Researcher: The target is glutathione S-transferase from Hymenoptera: MPIDFYYFPVSPPCRMILLLGKAIGVHFNLKTINPLRGDTMKPEFLKINPQHTIPTIDDNGLILWESRVIMQYLVEKYAKNDALYPKDPKKRGIVDQRLYFDVDRLYDNTAKCFFPVFTGKTSTINENALRALEKSCEILNTFLDGIDYVAGENLTIADFSISTTICLLESFDFDIGRYDNVAAWYSRCKAVMEKFGFEEIHAPGKMISEAYHANLAKST

The starting minibinder is: GKQELLEKLKELQIQADFFKIVTSKLYEALEIISRAIIKKIKDSGDNSGNSKKIIKLLKKLIKELQKGKKKFEKDASKQIKLIDKAIAVAENM

Modeller: Every structure and effect on binding here comes from computation, not experiment.

Researcher: How do D17Q and F18L change binding? Binder Asp17 hydrogen-bonds to target Asn34 and forms a salt bridge with Arg37, while binder Phe18 rests against target Phe8, Val10, Leu36 and Met207.

Modeller: They erode predicted binding, so the starting design remains the baseline. The mutant has no reliable placement. Losing the charge and shrinking a hydrophobic contact could each contribute.

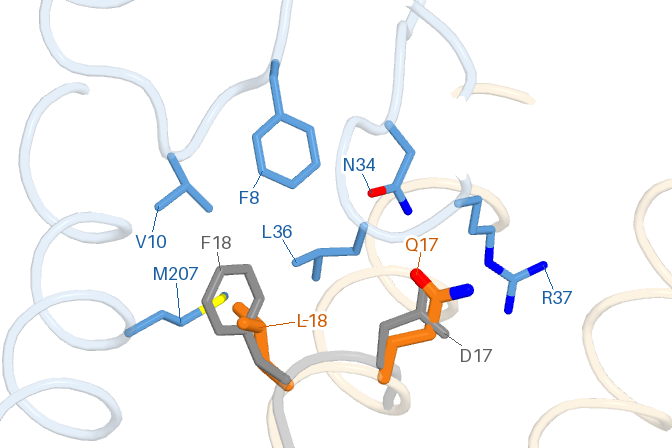
F18L and D17Q are overlaid on the baseline pose near target Phe8, Asn34 and Arg37, with old side chains gray, new ones orange and target residues blue. Throughout, dashed lines are the polar contacts of just the one model drawn; the discussion ignores those that don't recur across predictions.

Researcher: Would a mutant with E11Y and I33Q be preferred over the baseline? Binder Glu11 has no steady contact, and Ile33 only grazes target Ala217 and Thr220.

Modeller: Yes, it is predicted to bind far better and becomes the baseline. Tyr11 lies against target Pro9, Pro204 and Met207, Gln33 meets target Thr220, and binder Glu7 now reaches target Leu30. An aromatic ring plausibly suits that nonpolar proline and methionine patch, though either change could be responsible.

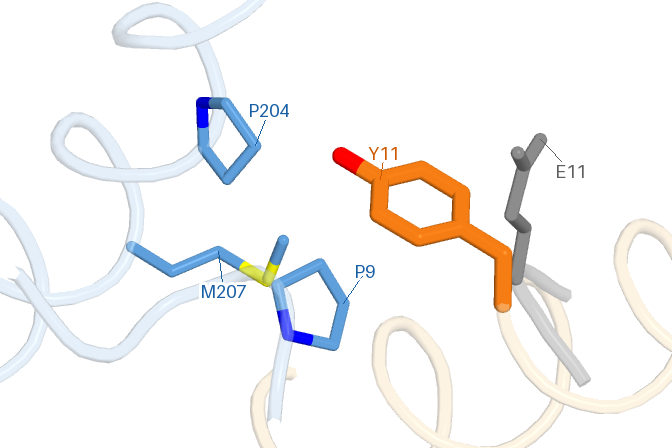
E11Y is shown with target Pro9, Pro204 and Met207.

Researcher: How do I14F and L26V look? Binder Ile14 sits against target Phe8, Pro9 and Met207, and binder Leu26 against target Ala214.

Modeller: Poor: modelled binding deteriorates sharply, and both are dropped. No dependable pose emerges. The ring may crowd its site, or valine may be too short to reach the target.

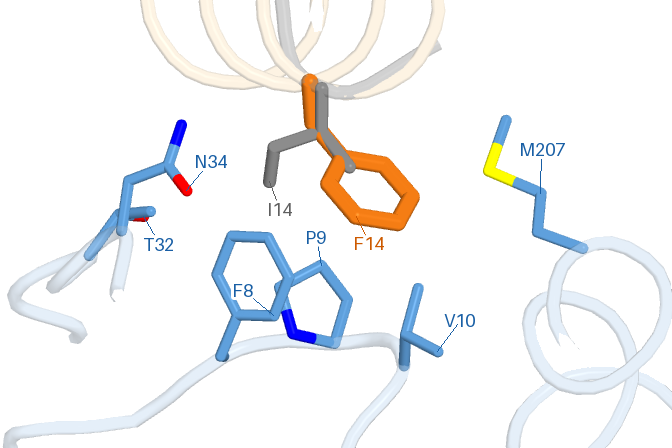
I14F is shown with target Phe8, Pro9 and Met207.

Researcher: Any benefit from Q3N with I80Y? Binder Gln3 hydrogen-bonds to target Asn29 and the Leu30 backbone. Ile80, on the binder's second helix, brushes target Arg37.

Modeller: None. The pair is a large predicted liability, so the baseline stands. Asn3 has no stable contact, and Tyr80 still only brushes Arg37. These contacts don't readily explain so large a drop.

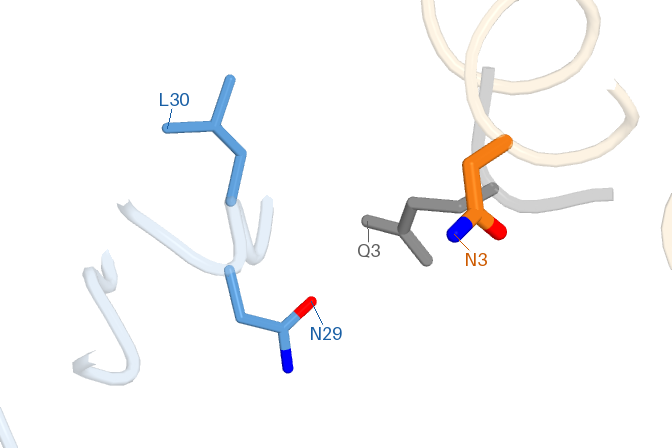
Q3N is shown with target Asn29 and Leu30.

Researcher: Which way does affinity move with K10S and I14W? Binder Lys10 touches target Thr32, and Ile14 occupies the target's Phe8, Pro9 and Met207 patch.

Modeller: Steeply downward in the prediction, so neither is kept. The binding geometry is uncertain. Tryptophan may be too bulky for isoleucine's place, and serine may give up the Thr32 contact.

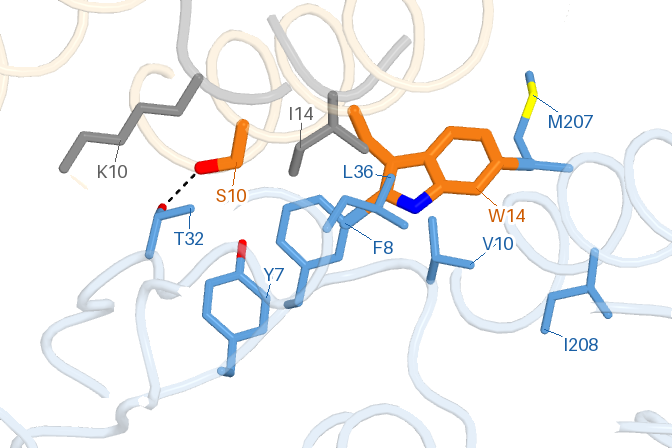
I14W and K10S are shown with target Phe8, Thr32 and Met207.

Researcher: What do Q13W and V22W do to binding? Binder Gln13 leans on target Arg37, and binder Val22 on target Glu210 and Ala211.

Modeller: They severely erode computed binding and are set aside. The mutant cannot be placed with confidence. Valine lies against a target helix, where tryptophan may not fit, but either change could be at fault.

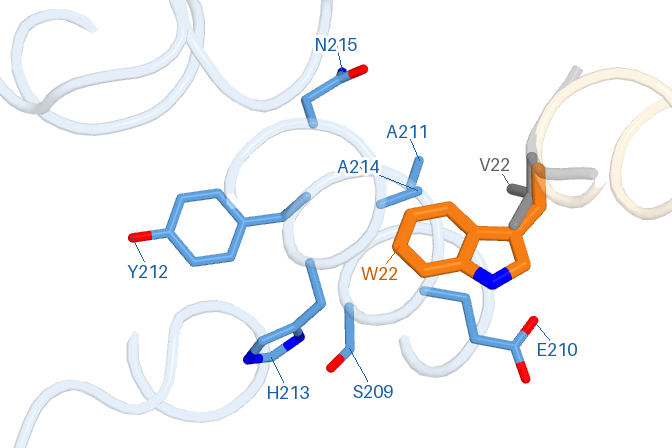
V22W is overlaid on the baseline pose near target Glu210, Ala211 and Ala214.

Researcher: Would Q15L with Y27F beat the baseline? Binder Gln15 contacts target Met207, while binder Tyr27 has no consistent target partner.

Modeller: No, the baseline is expected to bind better and stays. Leu15 still contacts Met207 and Phe27 remains unengaged, so the contacts leave the loss unexplained.

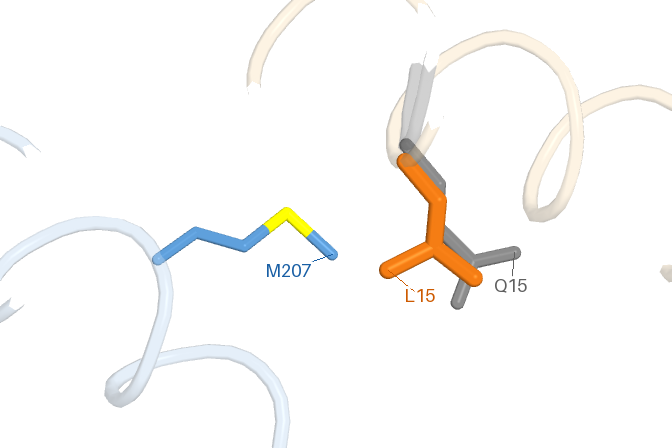
Q15L is shown with target Met207.

Researcher: How do I14M and D17N look? Binder Ile14 covers target Phe8, Pro9 and Met207, and binder Asp17 pairs with target Asn34 and Arg37.

Modeller: Very poor: predicted binding falls a long way, and neither carries forward. There is no trustworthy pose. Asparagine cannot form the salt bridge, and flexible methionine may fit less snugly than branched isoleucine.

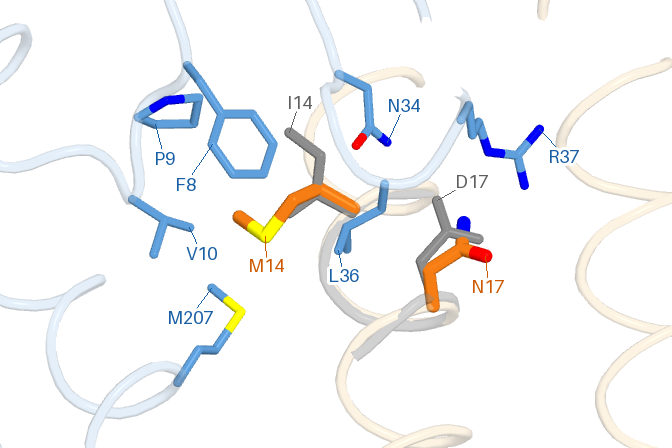
I14M and D17N are overlaid on the baseline pose near target Phe8, Asn34, Arg37 and Met207.

Researcher: Any gain from D17E and D84P? Both binder aspartates form salt bridges with target Arg37, and Asp17 also hydrogen-bonds to target Asn34.

Modeller: None. They carry a heavy predicted cost and are discarded. The pose is unresolved. Glutamate keeps the charge but may overreach, while proline removes a charge and may distort the second helix.

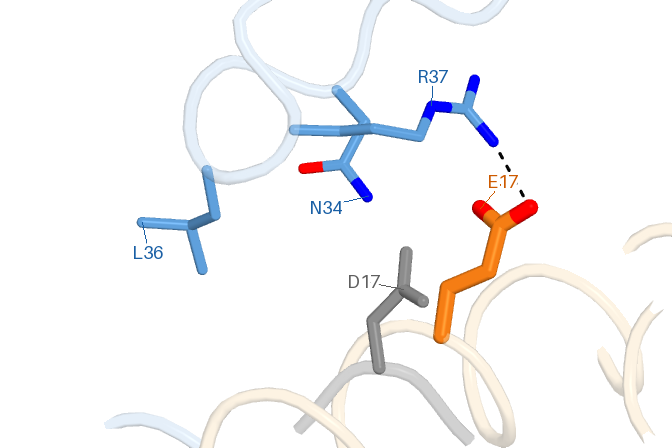
D17E is shown with target Asn34, Leu36 and Arg37.

Researcher: Where does affinity go with Q13F and F18L? Binder Gln13 touches target Arg37, and binder Phe18 spans target Phe8, Val10, Leu36 and Met207.

Modeller: Far downward, as modelled, so the baseline holds. No convincing placement appears. Both mutants containing F18L lose, suggesting that this broad nonpolar patch favors the ring, although neither isolates the change.

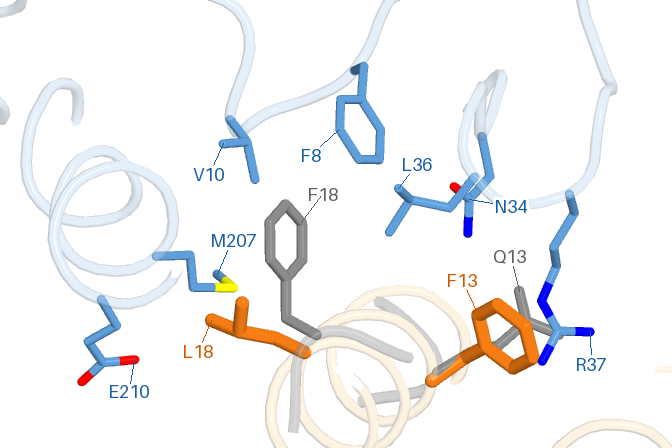
F18L and Q13F are overlaid on the baseline pose near target Phe8, Leu36, Arg37 and Met207.

Researcher: How do Q13W and I32E affect binding? Binder Gln13 lies along target Arg37, while binder Ile32 has no steady contact in this baseline.

Modeller: They greatly weaken predicted binding and are left out. Again the pose is uncertain. Every mutant with an aromatic residue at position 13 fares badly, hinting at limited room beside Arg37, but each has a second change.

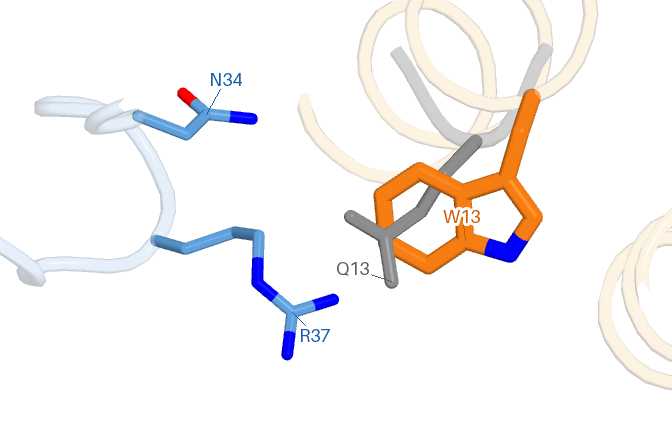
Q13W is shown with target Asn34 and Arg37.

Researcher: Would K25R with A90V be preferred? Binder Lys25 rests on target Ala214 and Asn215, and binder Ala90 has no regular target contact.

Modeller: Yes, this mutant is predicted to bind far better and is the new baseline. Arg25 keeps those contacts, adds target Lys218, and hydrogen-bonds to the target backbone at Phe118, Thr119 and Ala211. Binder Glu28 also settles against Lys218, and binder Gln33 bonds to the backbone of target Ser219. Arginine's branched tip can serve several acceptors, but whether that drives the gain is unclear.

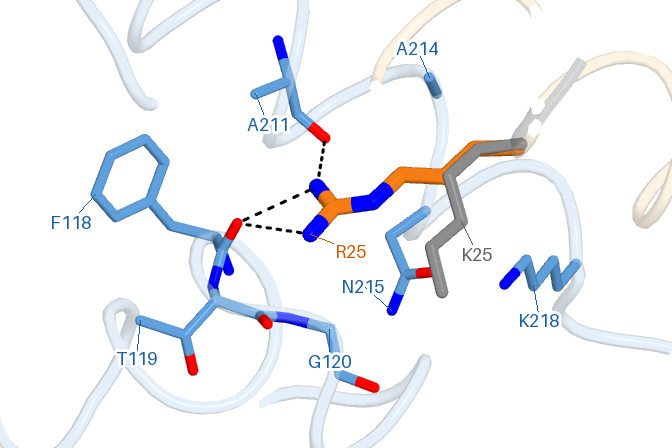
K25R is shown with target Phe118, Thr119, Ala211 and Lys218.

Researcher: How do E7V and R25A look? Binder Glu7 touches target Leu30, and binder Arg25 makes the contacts you just described.

Modeller: Promising: computed binding improves, and this becomes the baseline. Val7 still touches Leu30. Ala25 retains only target Ala214, and binder Phe18 loses a contact with target Ala211. Valine may suit nonpolar Leu30 better than glutamate does. The changes aren't separated, but arginine's hydrogen bonds appear dispensable.

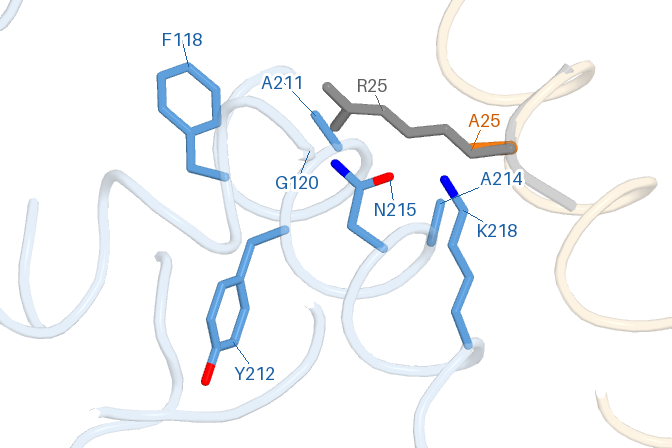
R25A is shown with target Phe118, Ala211, Ala214 and Asn215.

Researcher: Any benefit from Y11V and I80Y? Binder Tyr11 covers target Pro9, Pro204 and Met207, while binder Ile80 skims target Arg37.

Modeller: None. They are a predicted liability and aren't kept. Val11 only grazes Pro9, Tyr80 has no stable contact, and binder Ile14 loses Met207. Reduced coverage of the nonpolar patch is a likely cause, though I80Y now appears in two losing mutants.

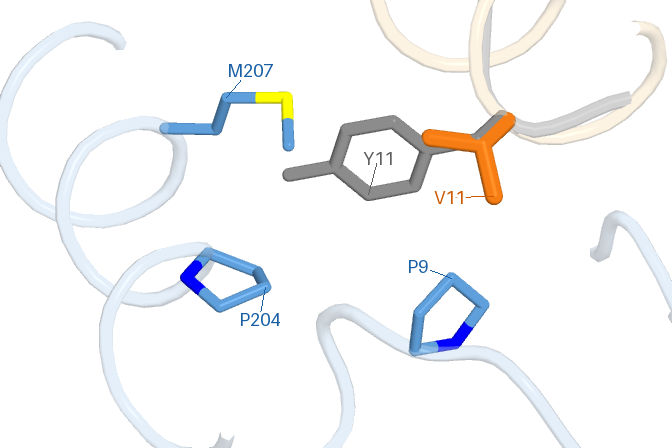
Y11V is shown with target Pro9, Pro204 and Met207.

Researcher: Which direction does affinity take with Q3N and A25V? Binder Gln3 hydrogen-bonds to the backbone of target Leu30, and binder Ala25 touches target Ala214.

Modeller: Predicted affinity stays about level, so the baseline remains. Asn3 merely brushes target Asn29, while Val25 reaches target Asn215 as well as Ala214. The effects may be small or may cancel. This casts more suspicion on I80Y for the earlier loss alongside Q3N.

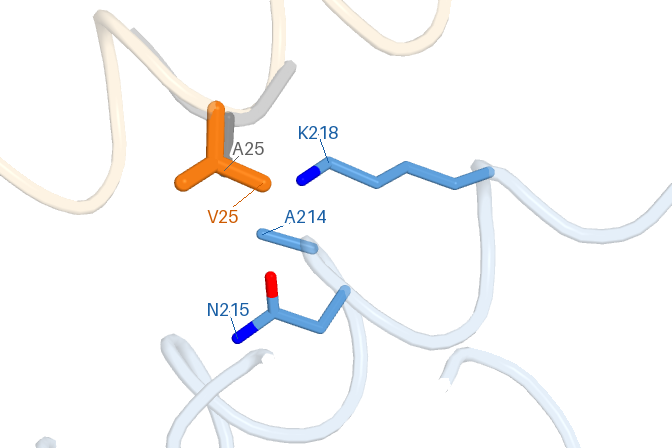
A25V is shown with target Ala214, Asn215 and Lys218.

Researcher: How do Q3D and A88K alter binding? Binder Gln3 has that bond to target Leu30, and binder Ala88 has no steady target partner.

Modeller: They leave modelled binding roughly as is and aren't adopted. Neither Asp3 nor Lys88 holds a target contact, suggesting that the backbone bond matters little.

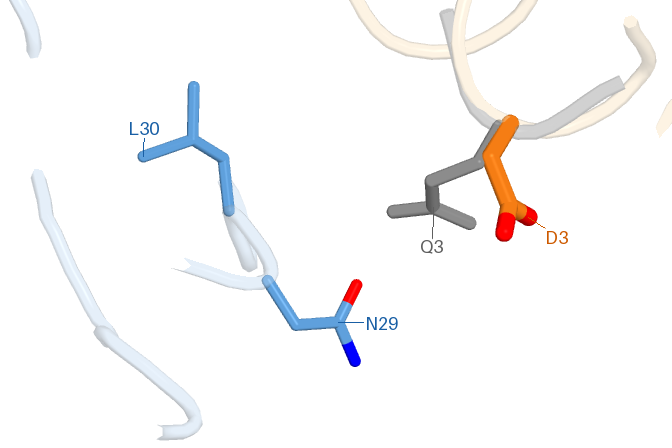
Q3D is shown with target Asn29 and Leu30.

Researcher: Would Q15P with A36S be favored over the baseline? Binder Gln15 meets target Met207, and binder Ala36 meets target Thr220.

Modeller: No, the baseline is predicted to bind far better and stays. Pro15 still meets Met207, but Ser36 hardly reaches Thr220. Binder Tyr11 loses target Pro204 and Met207, and binder Gln33 loses its bond to target Ser219. Proline may disturb the first helix, which would account for such scattered losses.

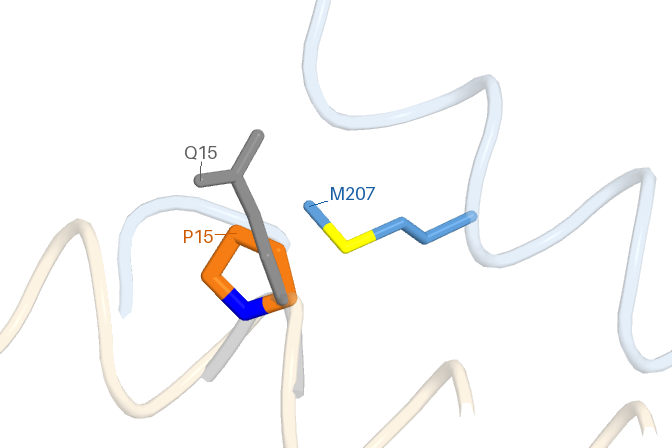
Q15P is shown with target Met207.

Researcher: How do Q3H and V22I look? Binder Gln3 bonds to the target's Leu30 backbone, and binder Val22 sits on target Glu210 and Ala211.

Modeller: Unremarkable, with predicted binding about unchanged and the baseline retained. His3 keeps the backbone bond, adds one to target Asn29 and lies against both residues. Ile22 keeps valine's partners. The extra contacts bring no evident advantage.

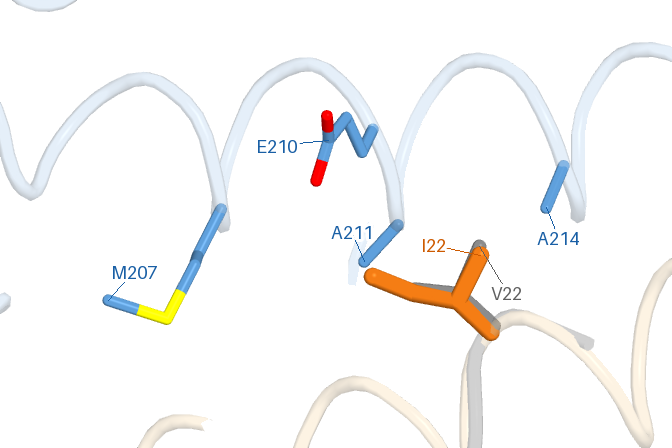
V22I is shown with target Glu210 and Ala211.

Researcher: Which design is best overall?

Modeller: The one carrying E7V, E11Y, K25A, I33Q and A90V, predicted to bind far better than the start: GKQELLVKLKYLQIQADFFKIVTSALYEALEIQSRAIIKKIKDSGDNSGNSKKIIKLLKKLIKELQKGKKKFEKDASKQIKLIDKAIAVVENM

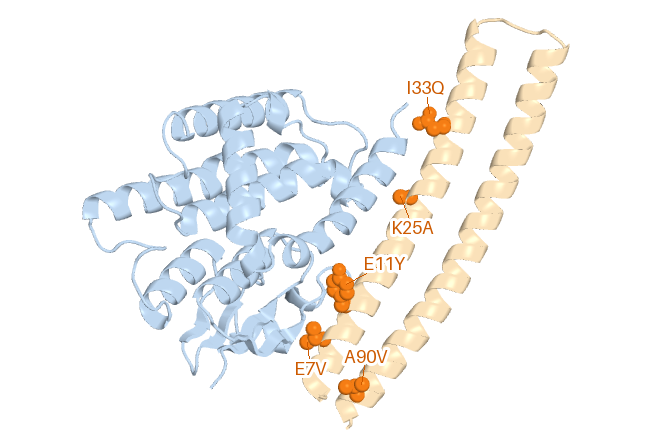
The final complex has the target in pale blue and the binder in pale orange, with side chains that differ from the start as orange spheres.

Researcher: What does this target want from a binder?

Modeller: Changes come in pairs, so individual preferences are inferences. The predictions favor a first helix presenting aromatic Tyr11, branched Ile14 and aromatic Phe18 to the target's nonpolar Phe8, Pro9, Val10, Leu36, Pro204 and Met207. They favor short acidic side chains at binder positions 17 and 84, facing target Arg37.

Along the target helix from Glu210 to Ala214, valine or isoleucine suits binder position 22, and alanine suffices at 25. Binder Val7 and Gln33 extend the interface toward either end, while position 3 seems permissive.

The predictions argue against aromatics at binder positions 13, 14, 22 and 80, smaller side chains at 11 and 18, replacing Asp17 or Gln15, and proline within either helix.